Designing a nanobody against a CSD domain-containing protein

A tyrosine sits on a helix of the target, with a glutamate one turn before it and an aspartate one turn after. Its ring offers a surface to pack against, and its hydroxyl a partner for hydrogen bonds. The target is a CSD domain-containing protein from Candidatus Liptonbacteria, possibly just one domain of it, and the binder is a nanobody. Every structure and outcome here is computed, and none is measured in the laboratory.

Target sequence: MELGTVDFFSNEKRYGYIATSKKGEKIYFRLNDGMKIEAGSNEPQFSDFKLGKNPEEGDYIVFKRSRNLEGPKASPWGFERDFRKAEQKIYTHDLKVMLQATHRR

Starting nanobody: DVQLVESGGGLVQPGGSLRLSCAASETSLILYYRAWYRQGPGEQRELVAVIKYDGSTDPADSVKGRFTISRDNAKNMVYLLMSNLRPEDTAVYYCNRFRRGPWGQGTQVTVSS

Structure prediction before any mutation:
């Protein structure tokens, strides 16, 4: 997944552009490609459940780049805040245990 | 990401210091937790230190007060500043995302008089 911010979004047209972490790069996204993020076994992952909330300009977004020939797009995408919630569920215990290693185990 | 290049290892005397560097090829350094790991001869790879997405850091208990993880987002670099080195710190050091492979070649640190 990659991190970006919503540069533009049209509620009427149901699409927008994400400013990526690459300077000057913007990527197309559609409202209908927005997915909820869940705690996977090892990392946050997109679910099959669509988002019920429209993005706003300046929102932090996580996304995957399209792998097909339709041109570059962010699909699926989700809110960074949901990624962080899922991340906390997965990592908090394991990080604590792995940092507290008492000897060469 | 597939290209993690560790450097800065070498031979150092006990009590010495080294700075390890990790060049990441991906453009979104902040999204994931970044970590240094090490593996001594015949040992399992262990977590050494983590830098979280918000820039906060957590060293492993075995290196607390001696090692500092940091990053430079503009250069896509992660660092490990090691001080007061001990023979038991001798290992190959690896940089990666927390709980992720693939693993690079690593960089050898040898602490010996």
């Amino acid at each position: 997944m990659e991190l970006g911010t919503v540069d533009f979004f049209s509620n009427e047209k149901r699409y927008g552009y994400i400013a990526t972490s690459k300077k000057g790069e913007k990527i197309y996204f559609r409202l209908n490609d927005g997915m909820k993020i869940e705690a996977g076994s090892n990392e946050p992952q997109f679910s099959d459940f669509k988002l019920g909330k429209n993005p706003e300009e300046g929102d932090y977004i996580v996304f995957k780049r399209s792998r097909n020939l339709e041109g570059p797009k962010a699909s699926p995408w989700g809110f960074e805040r949901d990624f962080r919630k899922a991340e906390q569920k997965i990592y908090t215990h394991d990080l604590k245990v792995m940092l507290q290693a008492t000897h060469r185990r | 990401d597939v290209q993690l290049v560790e450097s800065g290892g070498g031979l150092v005397q006990p009590g010495g210091s080294l700075r390890l560097s990790c060049a990441a090829s991906e453009t979104s350094l902040i999204l994931y937790y970044r970590a240094w790991y090490r593996q001594g001869p015949g040992e399992q790879r262990e977590l050494v230190a983590v830098i979280k997405y918000d820039g906060s850091t957590d060293p492993a208990d075995s290196v607390k007060g001696r090692f500092t993880i940091s990053r430079d987002n503009a250069k896509n670099m992660v660092y490990l500043l090691m001080s007061n080195l001990r023979p038991e710190d001798t290992a190959v050091y690896y940089c990666n995302r927390f709980r992720r492979g693939p693993w690079g070649q690593g960089t050898q640190v040898t602490v010996s008089s």

Residues are numbered sequentially along each chain, with no antibody numbering scheme. That tyrosine is the target's Y91, and in the starting model the binder's Y33, F98 and R99 gather around it. The binder's CDR1 loop reaches the target's first few residues and F83, while CDR2 and the framework meet L95, M98 and L99. Each variant is compared with the reference, meaning the best design so far. All mutations are in the binder.

What does R100Y, which trades a charge for a ring in CDR3, do to the starting design?

Prediction: The variant ranks about level with the reference. Neither arginine nor tyrosine holds a steady contact with the target here, so in this pose the swap seems to have little to disturb. The binder's E46 picks up packing against the target's T102, without noticeable benefit. R100 stays.

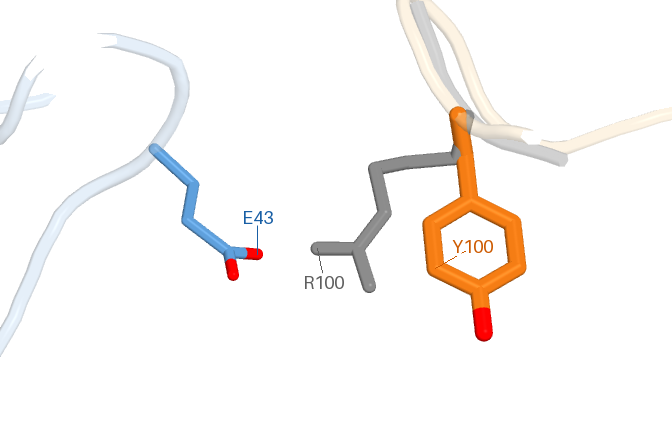
R100Y near the target's E43, with the old side chain in gray, the new one in orange and target residues in blue. The close-ups each come from a single predicted structure, whose polar contacts are dashed; the discussion ignores those that don't recur across predictions.

Does the extra methyl group of S28T make a difference in CDR1?

Prediction: The ranking is essentially unchanged. Serine only grazes the target's E2 and S21, and threonine only grazes M1. Elsewhere, the binder's R99 adds packing on the target's D94, while its L31 loses a backbone hydrogen bond to R84. Threonine is probably still too short to engage this surface, and the mutation is not kept.

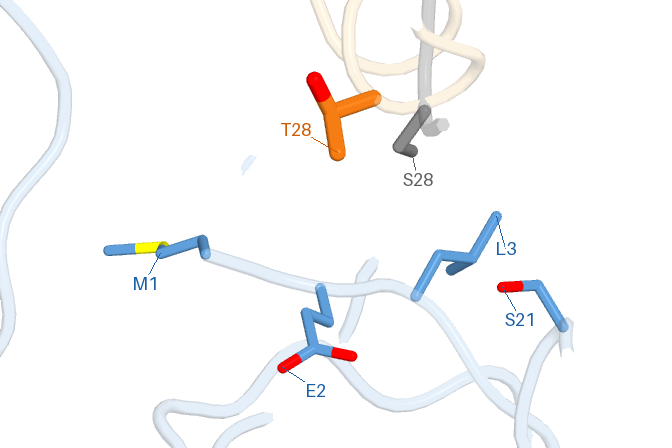
S28T with the target's M1, E2, L3 and S21.

How does V50Y fare at the base of CDR2?

Prediction: It ranks far lower. The valine packs on the target's L95, one compact nonpolar side chain against another. With tyrosine, the model finds no convincing placement for the binder. There are no reliable new contacts to inspect, but a long, rigid ring may simply need more room than this position has.

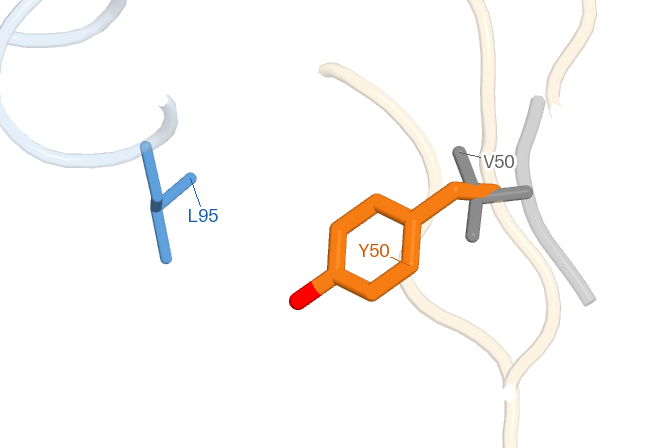
V50Y beside the target's L95.

What happens when D58G removes a CDR2 side chain altogether?

Prediction: By the model, the variant is less likely to bind. The aspartate rests against the target's L99, and with glycine the pose becomes uncertain. Glycine gives up that packing and also loosens the backbone, and either effect could be responsible. D58 remains.

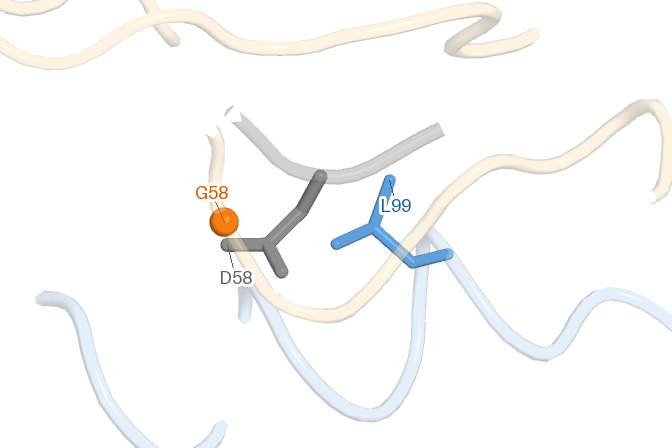
D58G and the target's L99, with the variant laid onto the earlier design's pose.

What comes of shortening a CDR1 leucine with L31A?

Prediction: The mutation is computed to be unfavorable. L31 packs on the target's M1, E2, L3 and F83, and its backbone forms a hydrogen bond with R84. It thus links the start of the target chain to the helix. The alanine variant has no dependable pose, plausibly because a methyl group cannot span this largely nonpolar patch.

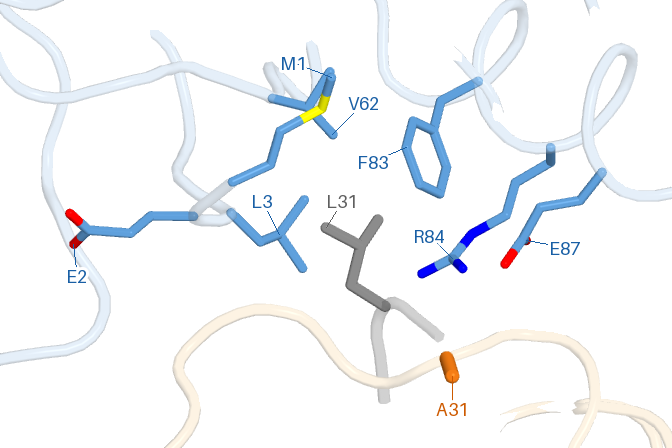
L31A among the target's M1, E2, L3, V62, F83, R84 and E87.

And L31M, which puts a longer, unbranched side chain in the same place?

Prediction: This also ranks below the reference, and again the binder cannot be placed with confidence. Methionine is nonpolar and roughly as bulky as leucine, so those properties alone appear insufficient. Taken with alanine, the result suggests that the patch suits leucine's branched shape. L31 is retained.

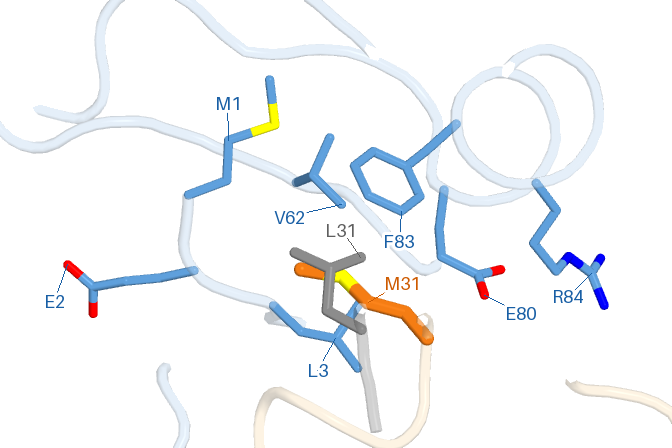
L31M among the target's M1, E2, L3, V62, E80, F83 and R84.

What does the model make of an aromatic ring in CDR1, with S28Y?

Prediction: The variant ranks far higher and becomes the reference. Where serine only brushes the target's E2 and S21, tyrosine packs on M1 and L3. The ring probably supplies the reach and the broad nonpolar face that serine and threonine lack.

The whole pose shifts as well. The binder's I30 now packs on the target's L3, and its Y32 forms a hydrogen bond with E43. Its L31 gains packing on E80, while giving up M1, E2 and the backbone hydrogen bond to R84. The gain may therefore come from the reseated interface as well as from the ring itself. From here on, contacts refer to this new pose.

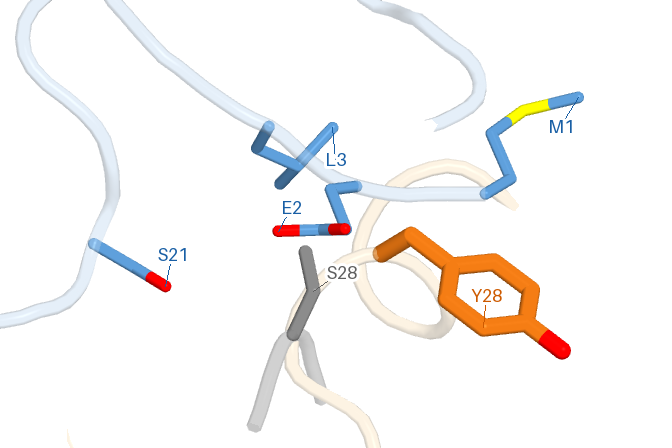
S28Y with the target's M1, E2, L3 and S21.

With Y28 in place, what is the effect of F98W in CDR3?

Prediction: The variant is more likely to bind, by the model, and takes over as the reference. Phenylalanine packs on the target's Y91, D94 and M98. Tryptophan keeps all of these and adds a hydrogen bond to D94. Its ring NH is a donor that phenylalanine lacks, which seems well suited to a spot where a carboxylate lies between nonpolar surfaces. Elsewhere, the binder's R100 gains a salt bridge with the target's E43, and its Y53 loses a hydrogen bond to E80. The reference now carries S28Y+F98W.

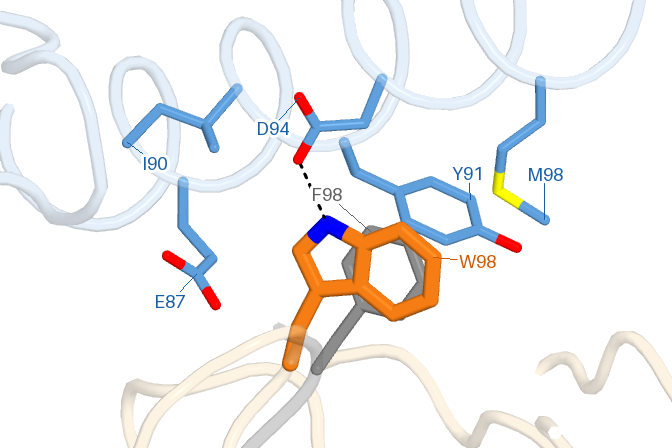
F98W with the target's E87, I90, Y91, D94 and M98.

How does Y32M, a flexible chain in place of a CDR1 ring, compare?

Prediction: It ranks lower. Y32 packs on the target's F83 and forms a hydrogen bond with E43. Methionine packs on E43, F83 and E87, but has no hydroxyl to make that bond. The binder's Y28 and L31 gain packing on the target's F83 and R84 respectively, while its Y33 loses packing on Q88, V50 on Y91 and R100 on E43. The new packing apparently fails to make up for what is lost, so Y32 stays.

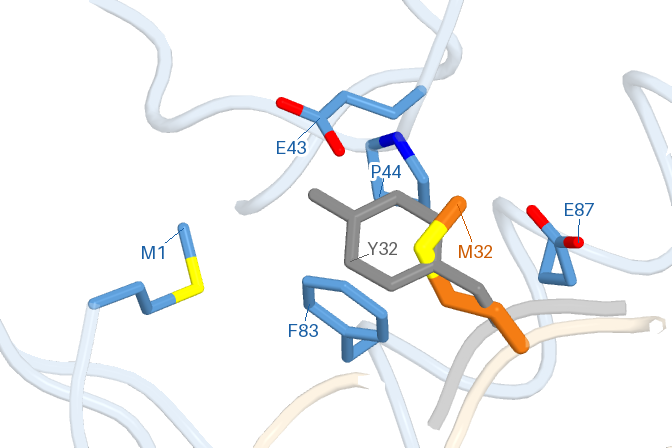
Y32M with the target's M1, E43, P44, F83 and E87.

Next door, what follows from the branched aliphatic side chain of Y33I?

Prediction: The mutation is computed to be strongly unfavorable. Y33 lies along the target's helix, packing on E87, Q88 and Y91, with a hydrogen bond to E87 that involves the backbone. The isoleucine variant yields no trustworthy pose. A shorter side chain, branched close to the backbone, probably cannot cover the same stretch of helix as a flat ring.

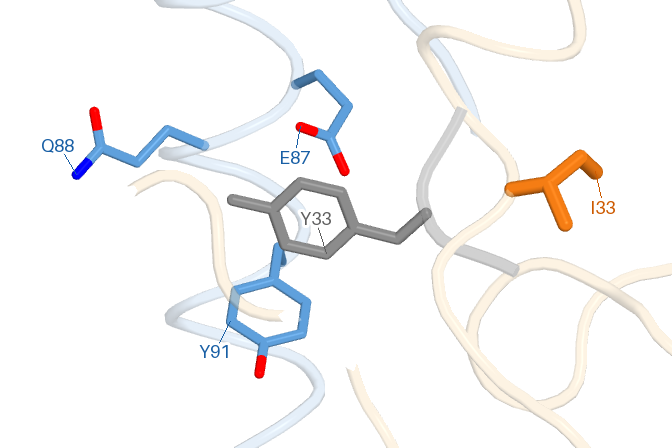
Y33I facing the target's E87, Q88 and Y91.

What about Y33R, which brings a positive charge near the target's E87?

Prediction: This ranks far lower too. Arginine is long and could in principle pair with a glutamate, yet the model settles on no clear arrangement to replace the tyrosine's packing. Since both a nonpolar and a charged substitute fall well short, the aromatic ring is likely what this position needs. Y33 is kept.

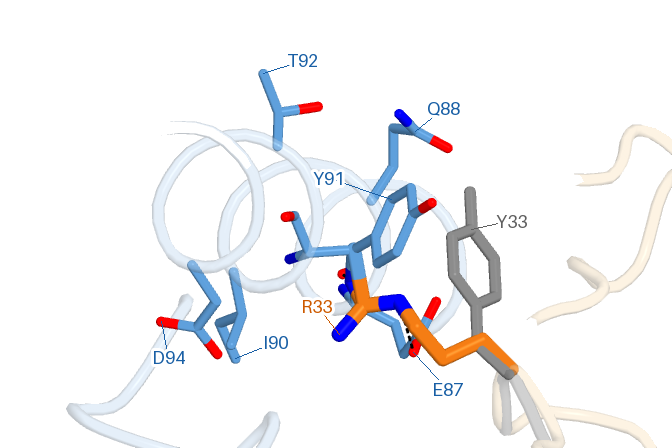
Y33R with the target's E87, Q88, I90, Y91, T92 and D94.

How does K52Y do, placing a CDR2 ring near the target's Y91?

Prediction: By the model, the variant is much less likely to bind. The lysine packs on the target's Y91, as its chain of methylene groups allows, and with tyrosine the binder's position is unresolved. The binder's Y33, V50 and W98 already surround that same ring, so a rigid newcomer may crowd a space that a flexible lysine can fit. Loss of the charge could also contribute. K52 remains.

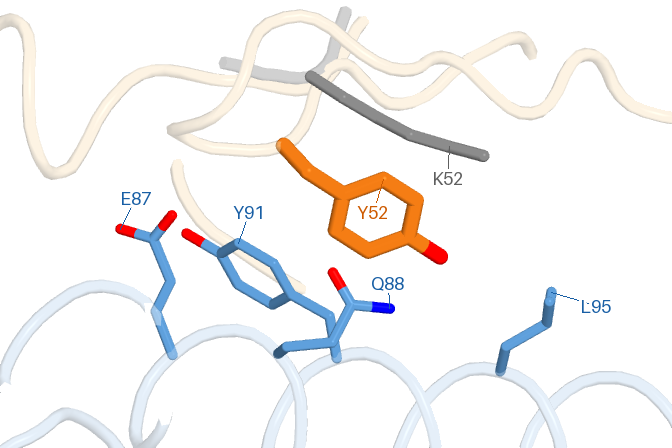
K52Y with the target's E87, Q88, Y91 and L95.

What if Y28S restores the original serine, now that W98 is present?

Prediction: The variant falls far below the reference. The tyrosine's packing on the target's M1 and L3 gives way to a glancing touch on M1. The binder's L31 picks up the target's M1 and V62 and lets go of E80, but this evidently does not compensate. Y28 matters even alongside W98, and it stays.

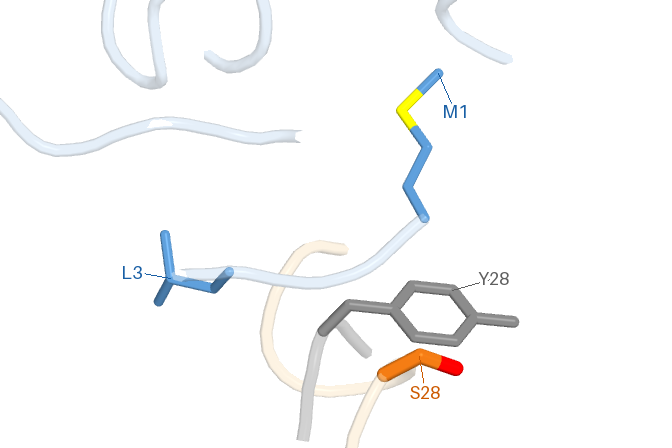
Y28S beside the target's M1 and L3.

What does the small, polar side chain of I30S do nearby in CDR1?

Prediction: It is computed to be unfavorable. Isoleucine packs on the target's L3, whereas serine hardly reaches it. No other contact changes stand out, so the lost nonpolar packing is the simplest explanation. The target's L3 seems to favor being covered by the binder's Y28, I30 and L31 together, and I30 is retained.

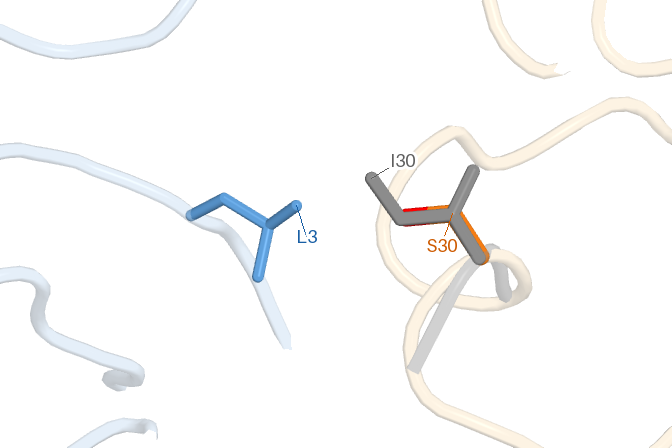
I30S beside the target's L3.

Back in CDR3, how does the shorter, neutral side chain of R100N fare?

Prediction: The variant ranks lower. In the current reference, R100 packs on the target's E43 and forms a salt bridge with it. Asparagine makes no lasting contact, presumably because it has neither the reach nor the charge. The earlier R100Y made little difference, but arginine had no steady partner then. The value of a position can depend on the rest of the design.

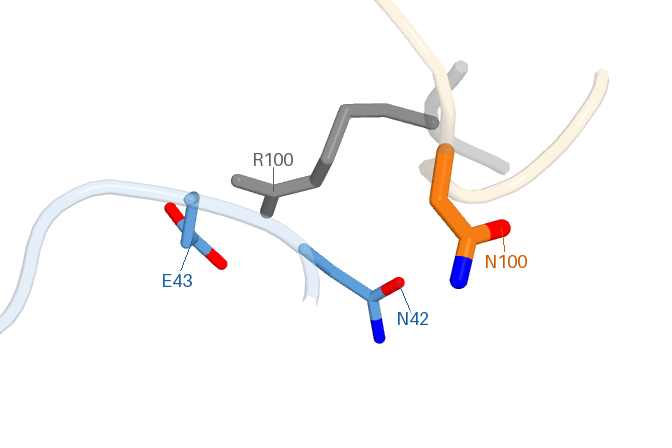
R100N near the target's N42 and E43.

Does it matter if V50I adds a single carbon in CDR2?

Prediction: It does, and the variant is less likely to bind, by the model. Valine and isoleucine both pack on the target's Y91, so the local contacts do not explain the drop. Farther away, the binder's R100 switches its salt bridge from the target's E43 to E87, which may reflect a small change in seating. Both larger residues tried here rank lower, though in different poses, which suggests limited room. V50 stays.

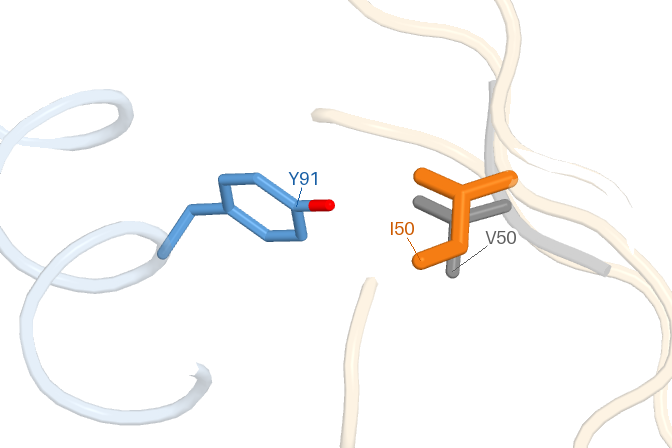
V50I against the target's Y91.

And what is the outcome of R100F, a nonpolar ring at that CDR3 position?

Prediction: The mutation is computed to be strongly unfavorable. Phenylalanine holds no steady contact, so both the packing and the salt bridge with the target's E43 disappear. The binder's Y53 regains its hydrogen bond to the target's E80, without rescuing the variant. As with asparagine, the lost charge pair is a likely cause, though the contacts do not show why this drop is larger. R100 is kept.

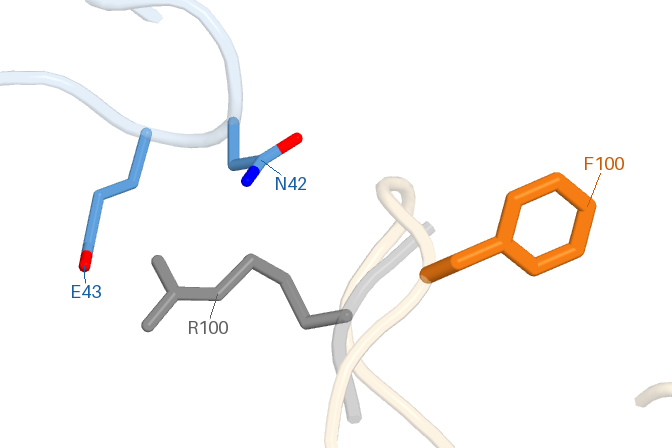
R100F near the target's N42 and E43.

The best design overall is S28Y+F98W. It ranks far higher than the starting nanobody, and the model is moderately confident in its interface.

Final nanobody: DVQLVESGGGLVQPGGSLRLSCAASETYLILYYRAWYRQGPGEQRELVAVIKYDGSTDPADSVKGRFTISRDNAKNMVYLLMSNLRPEDTAVYYCNRWRRGPWGQGTQVTVSS

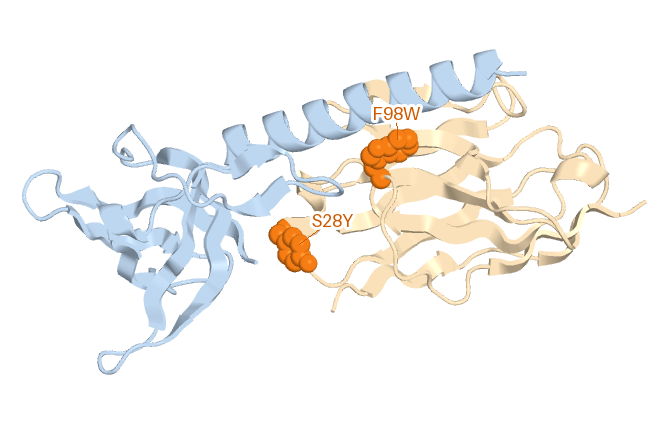
The final complex, with the target in pale blue, the binder in pale orange and the side chains that differ from the start as orange spheres.

So what does this target want from a binder? At its M1, L3 and F83, the predictions favor broad nonpolar cover from CDR1: an aromatic ring at binder position 28, isoleucine at 30 and leucine at 31. Around its Y91, they favor the binder's Y33 lying along the helix, a compact V50, a flexible K52 and D58 as a hydrogen-bond partner. Tryptophan at binder position 98 suits the surface formed by the target's Y91, D94 and M98, combining packing with a hydrogen bond.

The target's acidic residues are best met, in these models, by donors and positive charges: the binder's Y32 and R100 at E43, and W98 and R99 at D94, although R99 itself is never varied. The predictions weigh against small side chains at binder positions 28, 30, 31 and 58, methionine at 31 or 32, and loss of the ring at 33. They also disfavor extra bulk at 50, tyrosine at 52, and a neutral residue at 100 once the salt bridge to the target's E43 is in place.